Student: Which surface of the target does this nanobody cover?

Tutor: The target is the bacterial UPF0225 protein A2512_02655. The binder covers a stretch of strands and neighbouring helices and loops, where aromatic side chains lie alongside acidic ones.

Student: Here is the target sequence: MSKKEKVGLCPCGTGLKFAECCGPFLEGSQLAPTAEALMRSRYTAFAVQNVPYLLRSWHRRTRPADLDLDDQAGFVWHGIEVLETEGGGQGEQNGVVEFAANFSGHGQEHRLHERAQFVCEEGQWLYVDGKVNPGRVPVTSEKIGRNEPCPCGSGKKYKKCCQPG

And here is the starting nanobody: QVQLVESGGGLVQAGGSLRLSCGASGTTDRFILMGWYRQASGKQRELVASILFDGSTNYADSVKGRFTISRDNAKNTVYLQMNSLKPEDTAVYYCKATEGLFHSDYAYWGQGTQVTVSS

Predicted starting complex, target first:
């Protein structure tokens, strides 16, 4: 089904238009250059129910034989917050992205935390697998700027002192 | 090796009730989304009801008010209470459970249990 709603902002929450964010990846004109870019594109694909993109961006070792998203059809996706990355940069071959996904479903608001693993094979980032913990609310310090003084009183910049990983 | 096993199906008269259960083994992880689908002979499989990890529920219009989905997270079990059954509810009922919305083993399916409602 073609959804004209896709012309607006990208569901992944970057604030960019779909065509300038995940659109080229979903349509296949570009490959995601990093694990994070792939993860955002897969989130967008779940939000717009683009099953073919989800399957072809899934590593063959872990790819499901089919993918039925009917039980998510009524969800409204409000974007993701990337909490941490480990590797996954351009030119690298392995990556981990830890994120929180926000959505409305079943008449309530939800936030899920996932740690997802990716590999790059022949220039293509692929999703391998992940772990979800709905009872774990992320406790991150994203409100303190990296170059601001650390709240512990050390005199160091936050990024050089108490900023996680 | 996650396995889902449905039980509780059978033959029942119209207006009667059945309770389906679906237990999971092979994992200690809590499922994010669990649900029941059904497939009548010669028809496409359809979603009947689903339940998220926090207990919030959704139902197909055809079963609202008659069916109730619930879950027991400690047992990794989902239930479907089916009341006021009608002949059109006749189908094989399948349990589905997912460990996440984006997880690589996105969904596990049970083998199905037959529900037959006679007029």
């Amino acid at each position: 089904m073609s959804k004209k709603e896709k012309v607006g902002l990208c569901p992944c929450g970057t604030g960019l238009k779909f065509a300038e964010c995940c659109g080229p990846f979903l349509e296949g004109s570009q490959l995601a250059p990093t694990a994070e870019a792939l993860m955002r594109s897969r989130y967008t694909a779940f939000a717009v129910q683009n099953v073919p993109y989800l399957l072809r961006s899934w590593h063959r070792r872990t790819r499901p034989a089919d993918l039925d998203l009917d039980d998510q059809a009524g969800f409204v996706w409000h974007g993701i917050e990337v909490l941490e990355t480990e590797g996954g940069g351009q030119g690298e071959q392995n990556g981990v992205v830890e994120f929180a996904a926000n959505f409305s479903g079943h008449g309530q608001e939800h936030r899920l935390h996932e740690r997802a693993q990716f590999v790059c094979e022949e220039g293509q980032w692929l999703y391998v697998d992940g772990k979800v913990n709905p009872g774990r609310v992320p406790v991150t310090s994203e409100k303190i700027g990296r170059n601001e003084p650390c709240p512990c009183g050390s005199g160091k910049k936050y990024k050089k002192c108490c900023q996680p990983g | 090796q996650v396995q889902l096993v449905e039980s509780g199906g059978g033959l029942v008269q119209a207006g009667g009730s059945l309770r389906l259960s679906c237990g999971a083994s092979g994992t200690t992880d809590r499922f994010i989304l669990m649900g029941w689908y059904r497939q009548a002979s010669g028809k496409q499989r359809e979603l009947v009801a689903s339940i998220l990890f926090d207990g919030s529920t959704n139902y197909a219009d055809s079963v609202k008010g008659r069916f109730t989905i619930s879950r027991d997270n400690a047992k990794n079990t989902v239930y479907l209470q089916m009341n006021s059954l009608k002949p059109e509810d006749t189908a094989v009922y399948y349990c589905k459970a997912t460990e996440g919305l984006f997880h690589s083993d996105y969904a596990y399916w049970g083998q199905g249990t037959q529900v037959t409602v006679s007029s």

How should I read the comparisons?

Tutor: Every structure and every verdict on binding comes from computation, not measurement. Each design is compared with the baseline, the best design so far. Residues are numbered sequentially along each chain, without an antibody scheme.

Student: What does H103S in the binder's CDR3 do?

Tutor: It is predicted to be harmless but no gain, so the baseline stays. The histidine rests against target G130 and hydrogen-bonds to its backbone, while serine makes a backbone hydrogen bond with target Y127. One polar contact may simply replace another.

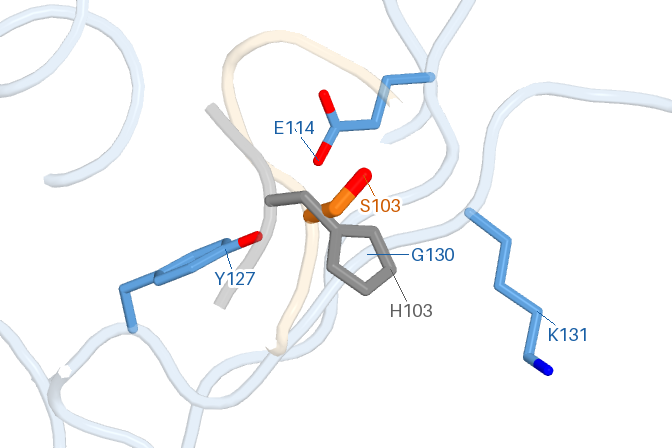
H103S is shown with the old side chain in gray, the new one in orange, and target E114, Y127, G130 and K131 in blue. Dashes in these pictures mark polar contacts in a single prediction; a bond that most other predictions lack is treated as absent in the text.

Student: And F102M, next door?

Tutor: Predicted affinity is about unchanged, and the swap is not kept. The phenylalanine sits among target Y43, F46, W77, F99, A101 and E114, with a backbone hydrogen bond to Y127. Methionine retains only Y43 and F46, while binder R45 gains a salt bridge to target D66. A flexible hydrophobic chain seems an adequate substitute in this aromatic pocket.

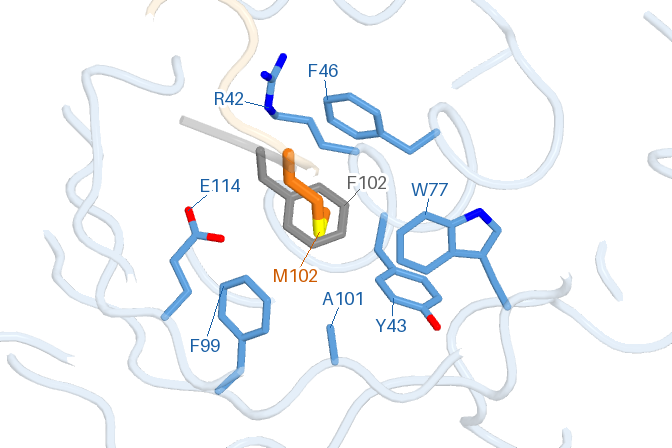
F102M is shown among target Y43, F46, W77 and F99.

Student: What about S50Y in CDR2 with S104L in CDR3?

Tutor: The pair is predicted to be very damaging and is dropped. In the baseline, binder S50 hydrogen-bonds to target H106, and binder S104 lies against target T62 and D129. Larger side chains might crowd either site, but the variant cannot be placed reliably, and neither swap can be singled out.

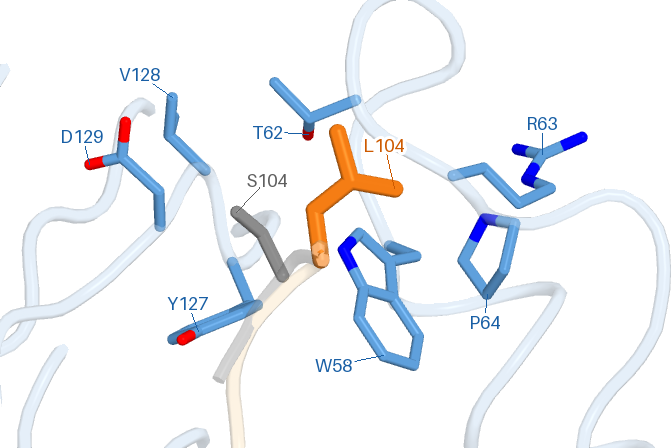
S104L is shown near target W58, T62, P64 and D129.

Student: How does S56T in CDR2 fare with L101F in CDR3?

Tutor: That design is predicted to bind worse, so the baseline holds. Threonine preserves the serine's contacts with target H106 and Q108. Phenylalanine preserves the leucine's with target F75, W77, F103 and L112, and adds Q72. These contacts don't explain the loss.

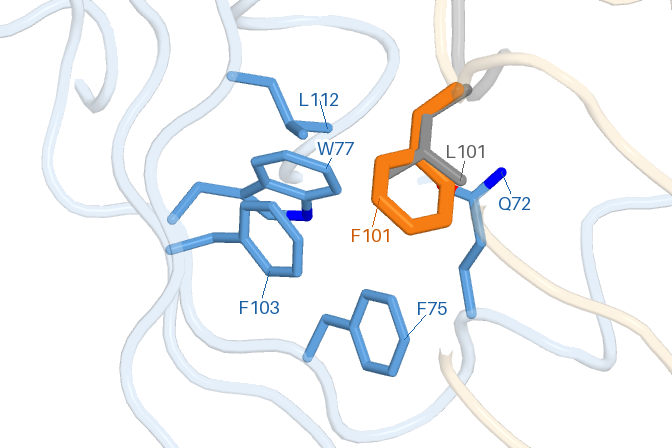
L101F is shown with target Q72, F75, W77, F103 and L112.

Student: What follows from I32L in CDR1 and T57L in CDR2?

Tutor: Predicted affinity decreases, and both are left behind. Binder I32 touches target L112, V132 and P134, whereas leucine reaches only L112. Position 57 goes from grazing target H106 to forming a backbone hydrogen bond with it, but binder S50 and L52 lose their contacts with that histidine. The losses may outweigh the gains.

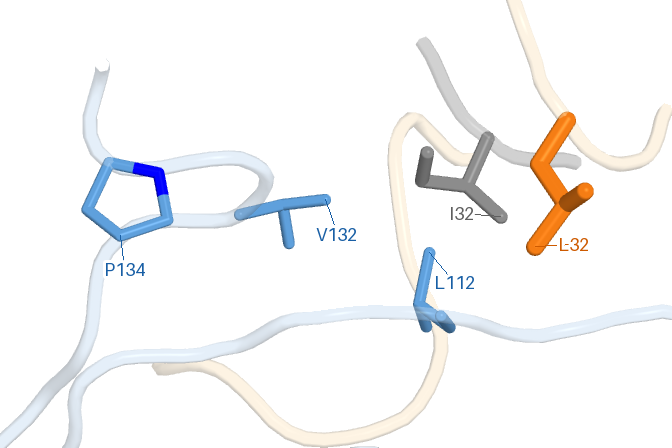
I32L is shown beside target L112, V132 and P134.

Student: Suppose L33S in CDR1 comes with S50N, L52W and S56H in CDR2?

Tutor: Together they are predicted to impair binding severely, and none is kept. In the baseline, binder L33 meets target D71, and the other three all engage target H106, with L52 also touching target F75 and H110. Adding bulk around one histidine could spoil the fit, though there is no dependable model of this complex to confirm it.

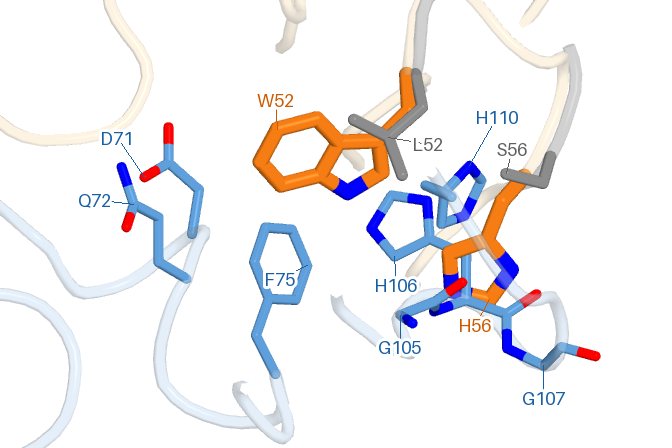
L52W and S56H are laid onto the earlier design's pose, near target F75, H106 and H110.

Student: What does F53M in CDR2 do alone?

Tutor: It is predicted to be tolerated, with no advantage, so the baseline is unchanged. The ring lies against target L112 and P134, while methionine finds no lasting partner. Elsewhere, binder L47 gains target D70, and binder H103 loses its hydrogen bond to target G130. The phenylalanine's contacts appear dispensable here.

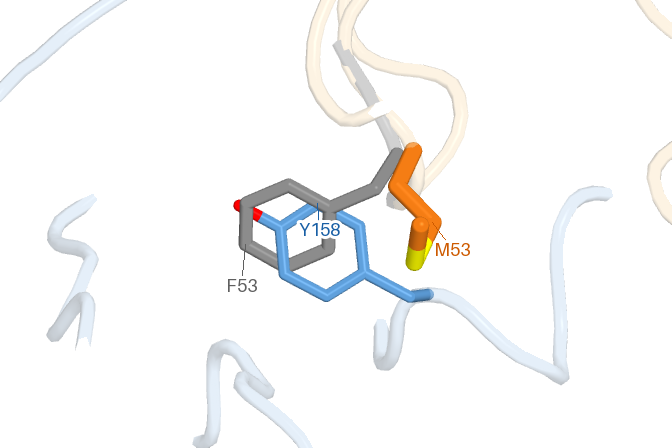
F53M is shown with target Y158, the old binder laid onto the new pose.

Student: And its neighbour, L52K?

Tutor: Predicted affinity falls sharply, so leucine stays. It nestles against target F75, H106 and H110. The lysine variant has no trustworthy placement, but a plausible cause is the cost of burying a charge among those rings.

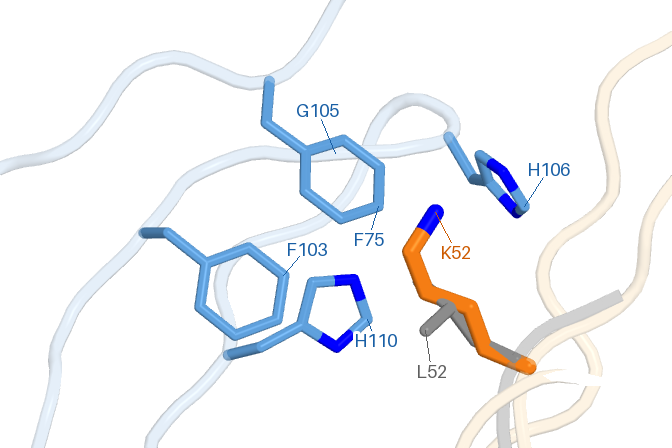
L52K is laid onto the earlier design's pose, beside target F75, F103, H106 and H110.

Student: What happens when F53W joins H103S, S104G and D105E?

Tutor: This design is predicted to bind better and becomes the baseline. Tryptophan keeps target L112 and P134, and its broader ring also reaches target F103 and H110. Binder S103 trades target G130 for a hydrogen bond to E114 and contact with Y127. Binder G104 gives up target T62 and D129, and position 105 shifts from brushing target T62 to brushing Y127, G130 and K131. The wider aromatic contact may help, but no swap can take the credit alone.

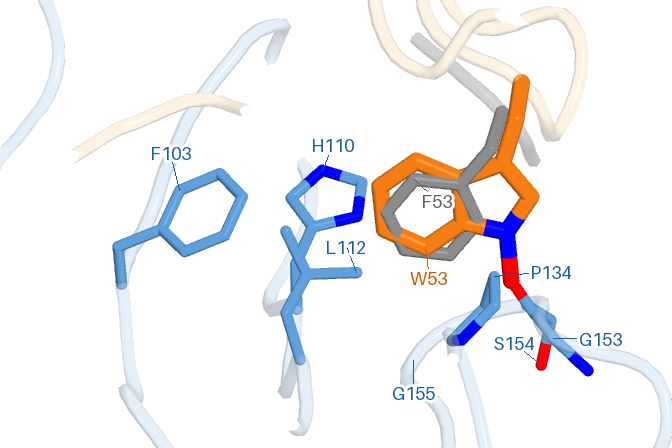
F53W is shown with target F103, H110, L112 and P134.

Student: From there, what about L52S with F102I?

Tutor: They are predicted to be very harmful and are discarded. Serine loses the leucine's hold on target F75, H106 and H110. Isoleucine remains by target Y43, W77 and F99, losing F46 and gaining E114. The binder shifts, and its W53 leaves target F103 and P134. Together with L52K, this suggests that position 52 needs hydrophobic contact, although F102I may contribute.

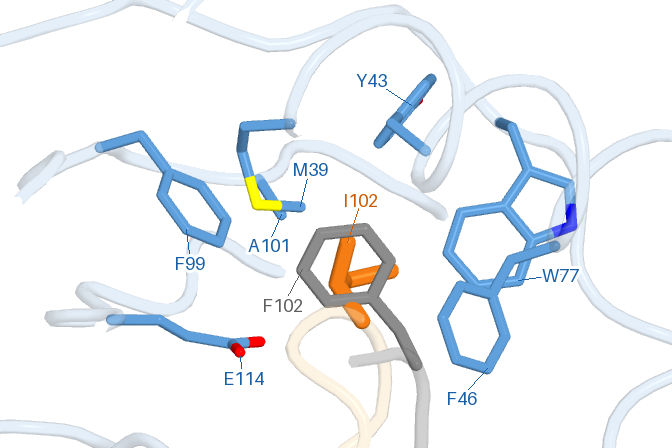
F102I is shown among target Y43, F46, W77, F99 and E114.

Student: How do Y106H and A107D in CDR3 fare?

Tutor: Predicted affinity increases, and both enter the baseline. Binder Y106 by now only skims target T62, whereas histidine there hydrogen-bonds to target D129. Binder A107 has no stable contact, and aspartate just grazes target L67. Giving the target's carboxylate a partner may be the benefit, but the swaps are not separated.

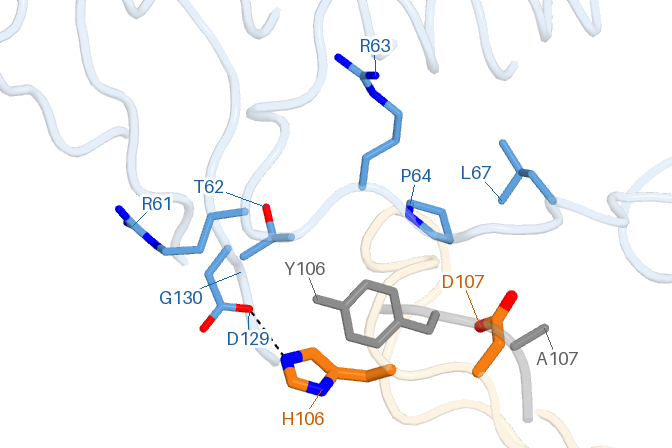
Y106H and A107D are shown near target T62, L67 and D129.

Student: What does L101N do?

Tutor: The design is predicted to bind far worse, so leucine remains. It fits against target Q72, F75, W77, F103 and L112, with a backbone hydrogen bond to Q72. Asparagine abandons these and hydrogen-bonds to target E114. The two side chains are similar in size, so the likely problem is an amide facing a largely hydrophobic patch.

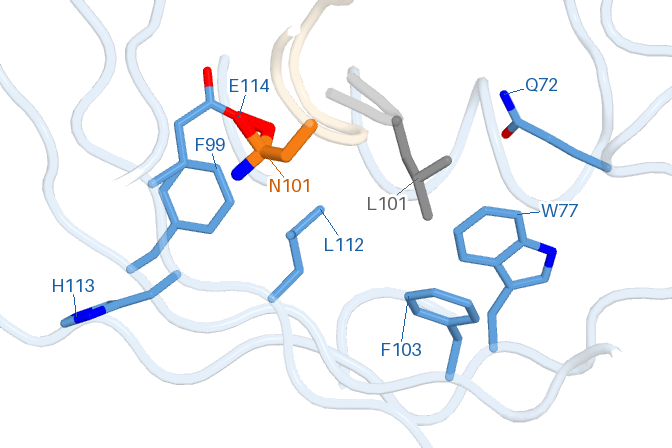
L101N is shown with target Q72, W77, F103, L112 and E114.

Student: And T98S, also in CDR3?

Tutor: It is predicted to be advantageous and is carried forward. Neither side chain makes steady contact with the target. Elsewhere, binder Y37 gains a hydrogen bond to target D68, binder L47 meets target D70, and binder W53 meets target P138. Removing a methyl group may let the loop settle differently, an indirect effect that the local contacts cannot establish.

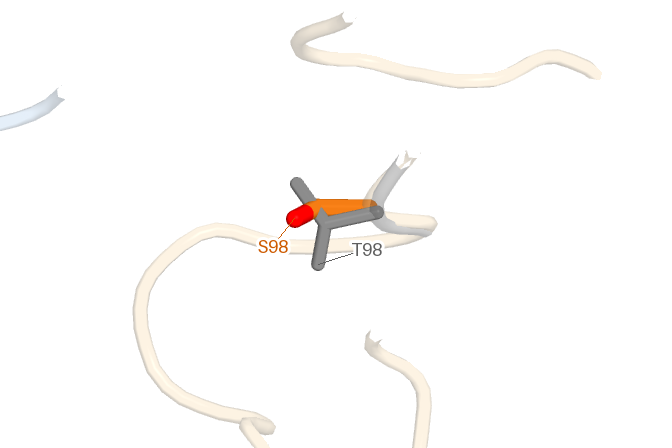
T98S is shown with no target residue near enough to draw.

Student: What about R30I in CDR1 with E105N in CDR3?

Tutor: The pair is predicted to impair binding and is not adopted. Position 30 moves from target P138 to P134 and V137. In this baseline, binder E105 lies along target W58, T62 and Y127, hydrogen-bonding to Y127 and the G130 backbone, despite the like charge of target D129 nearby. Asparagine keeps W58 and bonds to D129 instead. Glutamate's reach may be worth the repulsion, though R30I could also matter.

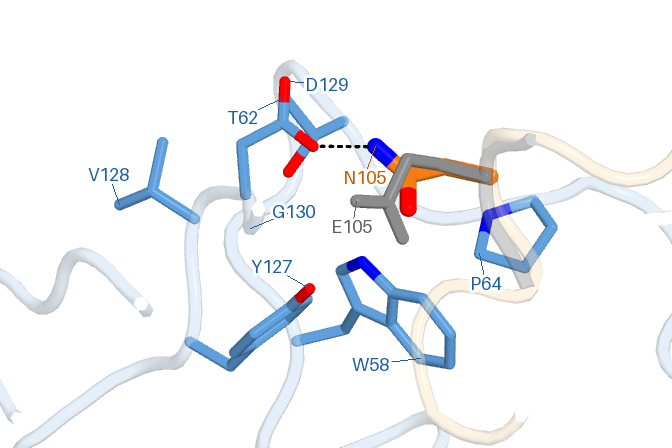
E105N is shown with target W58, T62, Y127, D129 and G130.

Student: What comes of W53F, E99L, G104S and E105S together?

Tutor: Predicted affinity decreases, and the baseline stands. Phenylalanine keeps target H110 and P138 but loses F103, L112 and the hydrogen bond to T140. Binder S105 replaces the glutamate's contacts with a hydrogen bond to target D129. Position 99 hardly reaches target V132 either way, and binder S104 leans on target W58, which glycine only brushes. Shrinking positions 53 and 105 is a plausible cause, but neither is isolated.

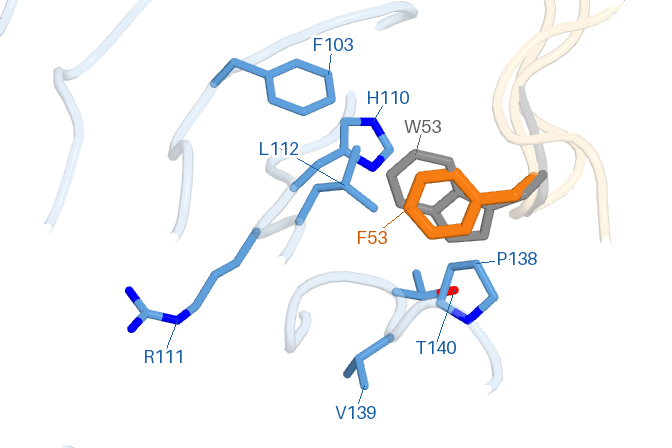
W53F is shown with target F103, H110, L112, P138 and T140.

Student: Which design is best overall?

Tutor: The one carrying F53W, T98S, H103S, S104G, D105E, Y106H and A107D. It is predicted to bind far better than the start, with a confidently modelled interface.

Its sequence is: QVQLVESGGGLVQAGGSLRLSCGASGTTDRFILMGWYRQASGKQRELVASILWDGSTNYADSVKGRFTISRDNAKNTVYLQMNSLKPEDTAVYYCKASEGLFSGEHDYWGQGTQVTVSS

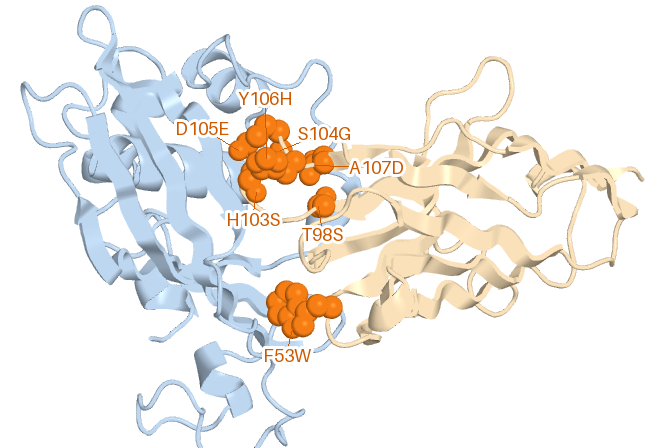
The final complex shows the target in pale blue and the binder in pale orange, with side chains that differ from the start as orange spheres.

Student: So what does this target want from a binder?

Tutor: The predictions favor a hydrophobic centre. Binder L101 fits against target F75, W77, F103 and L112, and binder L52 against target F75, H106 and H110. Binder F102 occupies the pocket of target Y43, F46, W77 and F99, where methionine is also tolerated.

Around that centre, they favor a combination of binder W53 spanning target F103 to T140, a long E105 reaching target Y127 and G130, and binder H106 partnering target D129, though each arrives with other swaps. Serine is preferred to threonine at binder position 98. Binder R45 and K96 supply positive charge opposite target D66, D68 and D71, but no swap tests them.

The predictions argue most clearly against lysine at binder position 52 and asparagine at 101. More tentatively, they disfavor added bulk around target H106 and shorter side chains at binder position 105.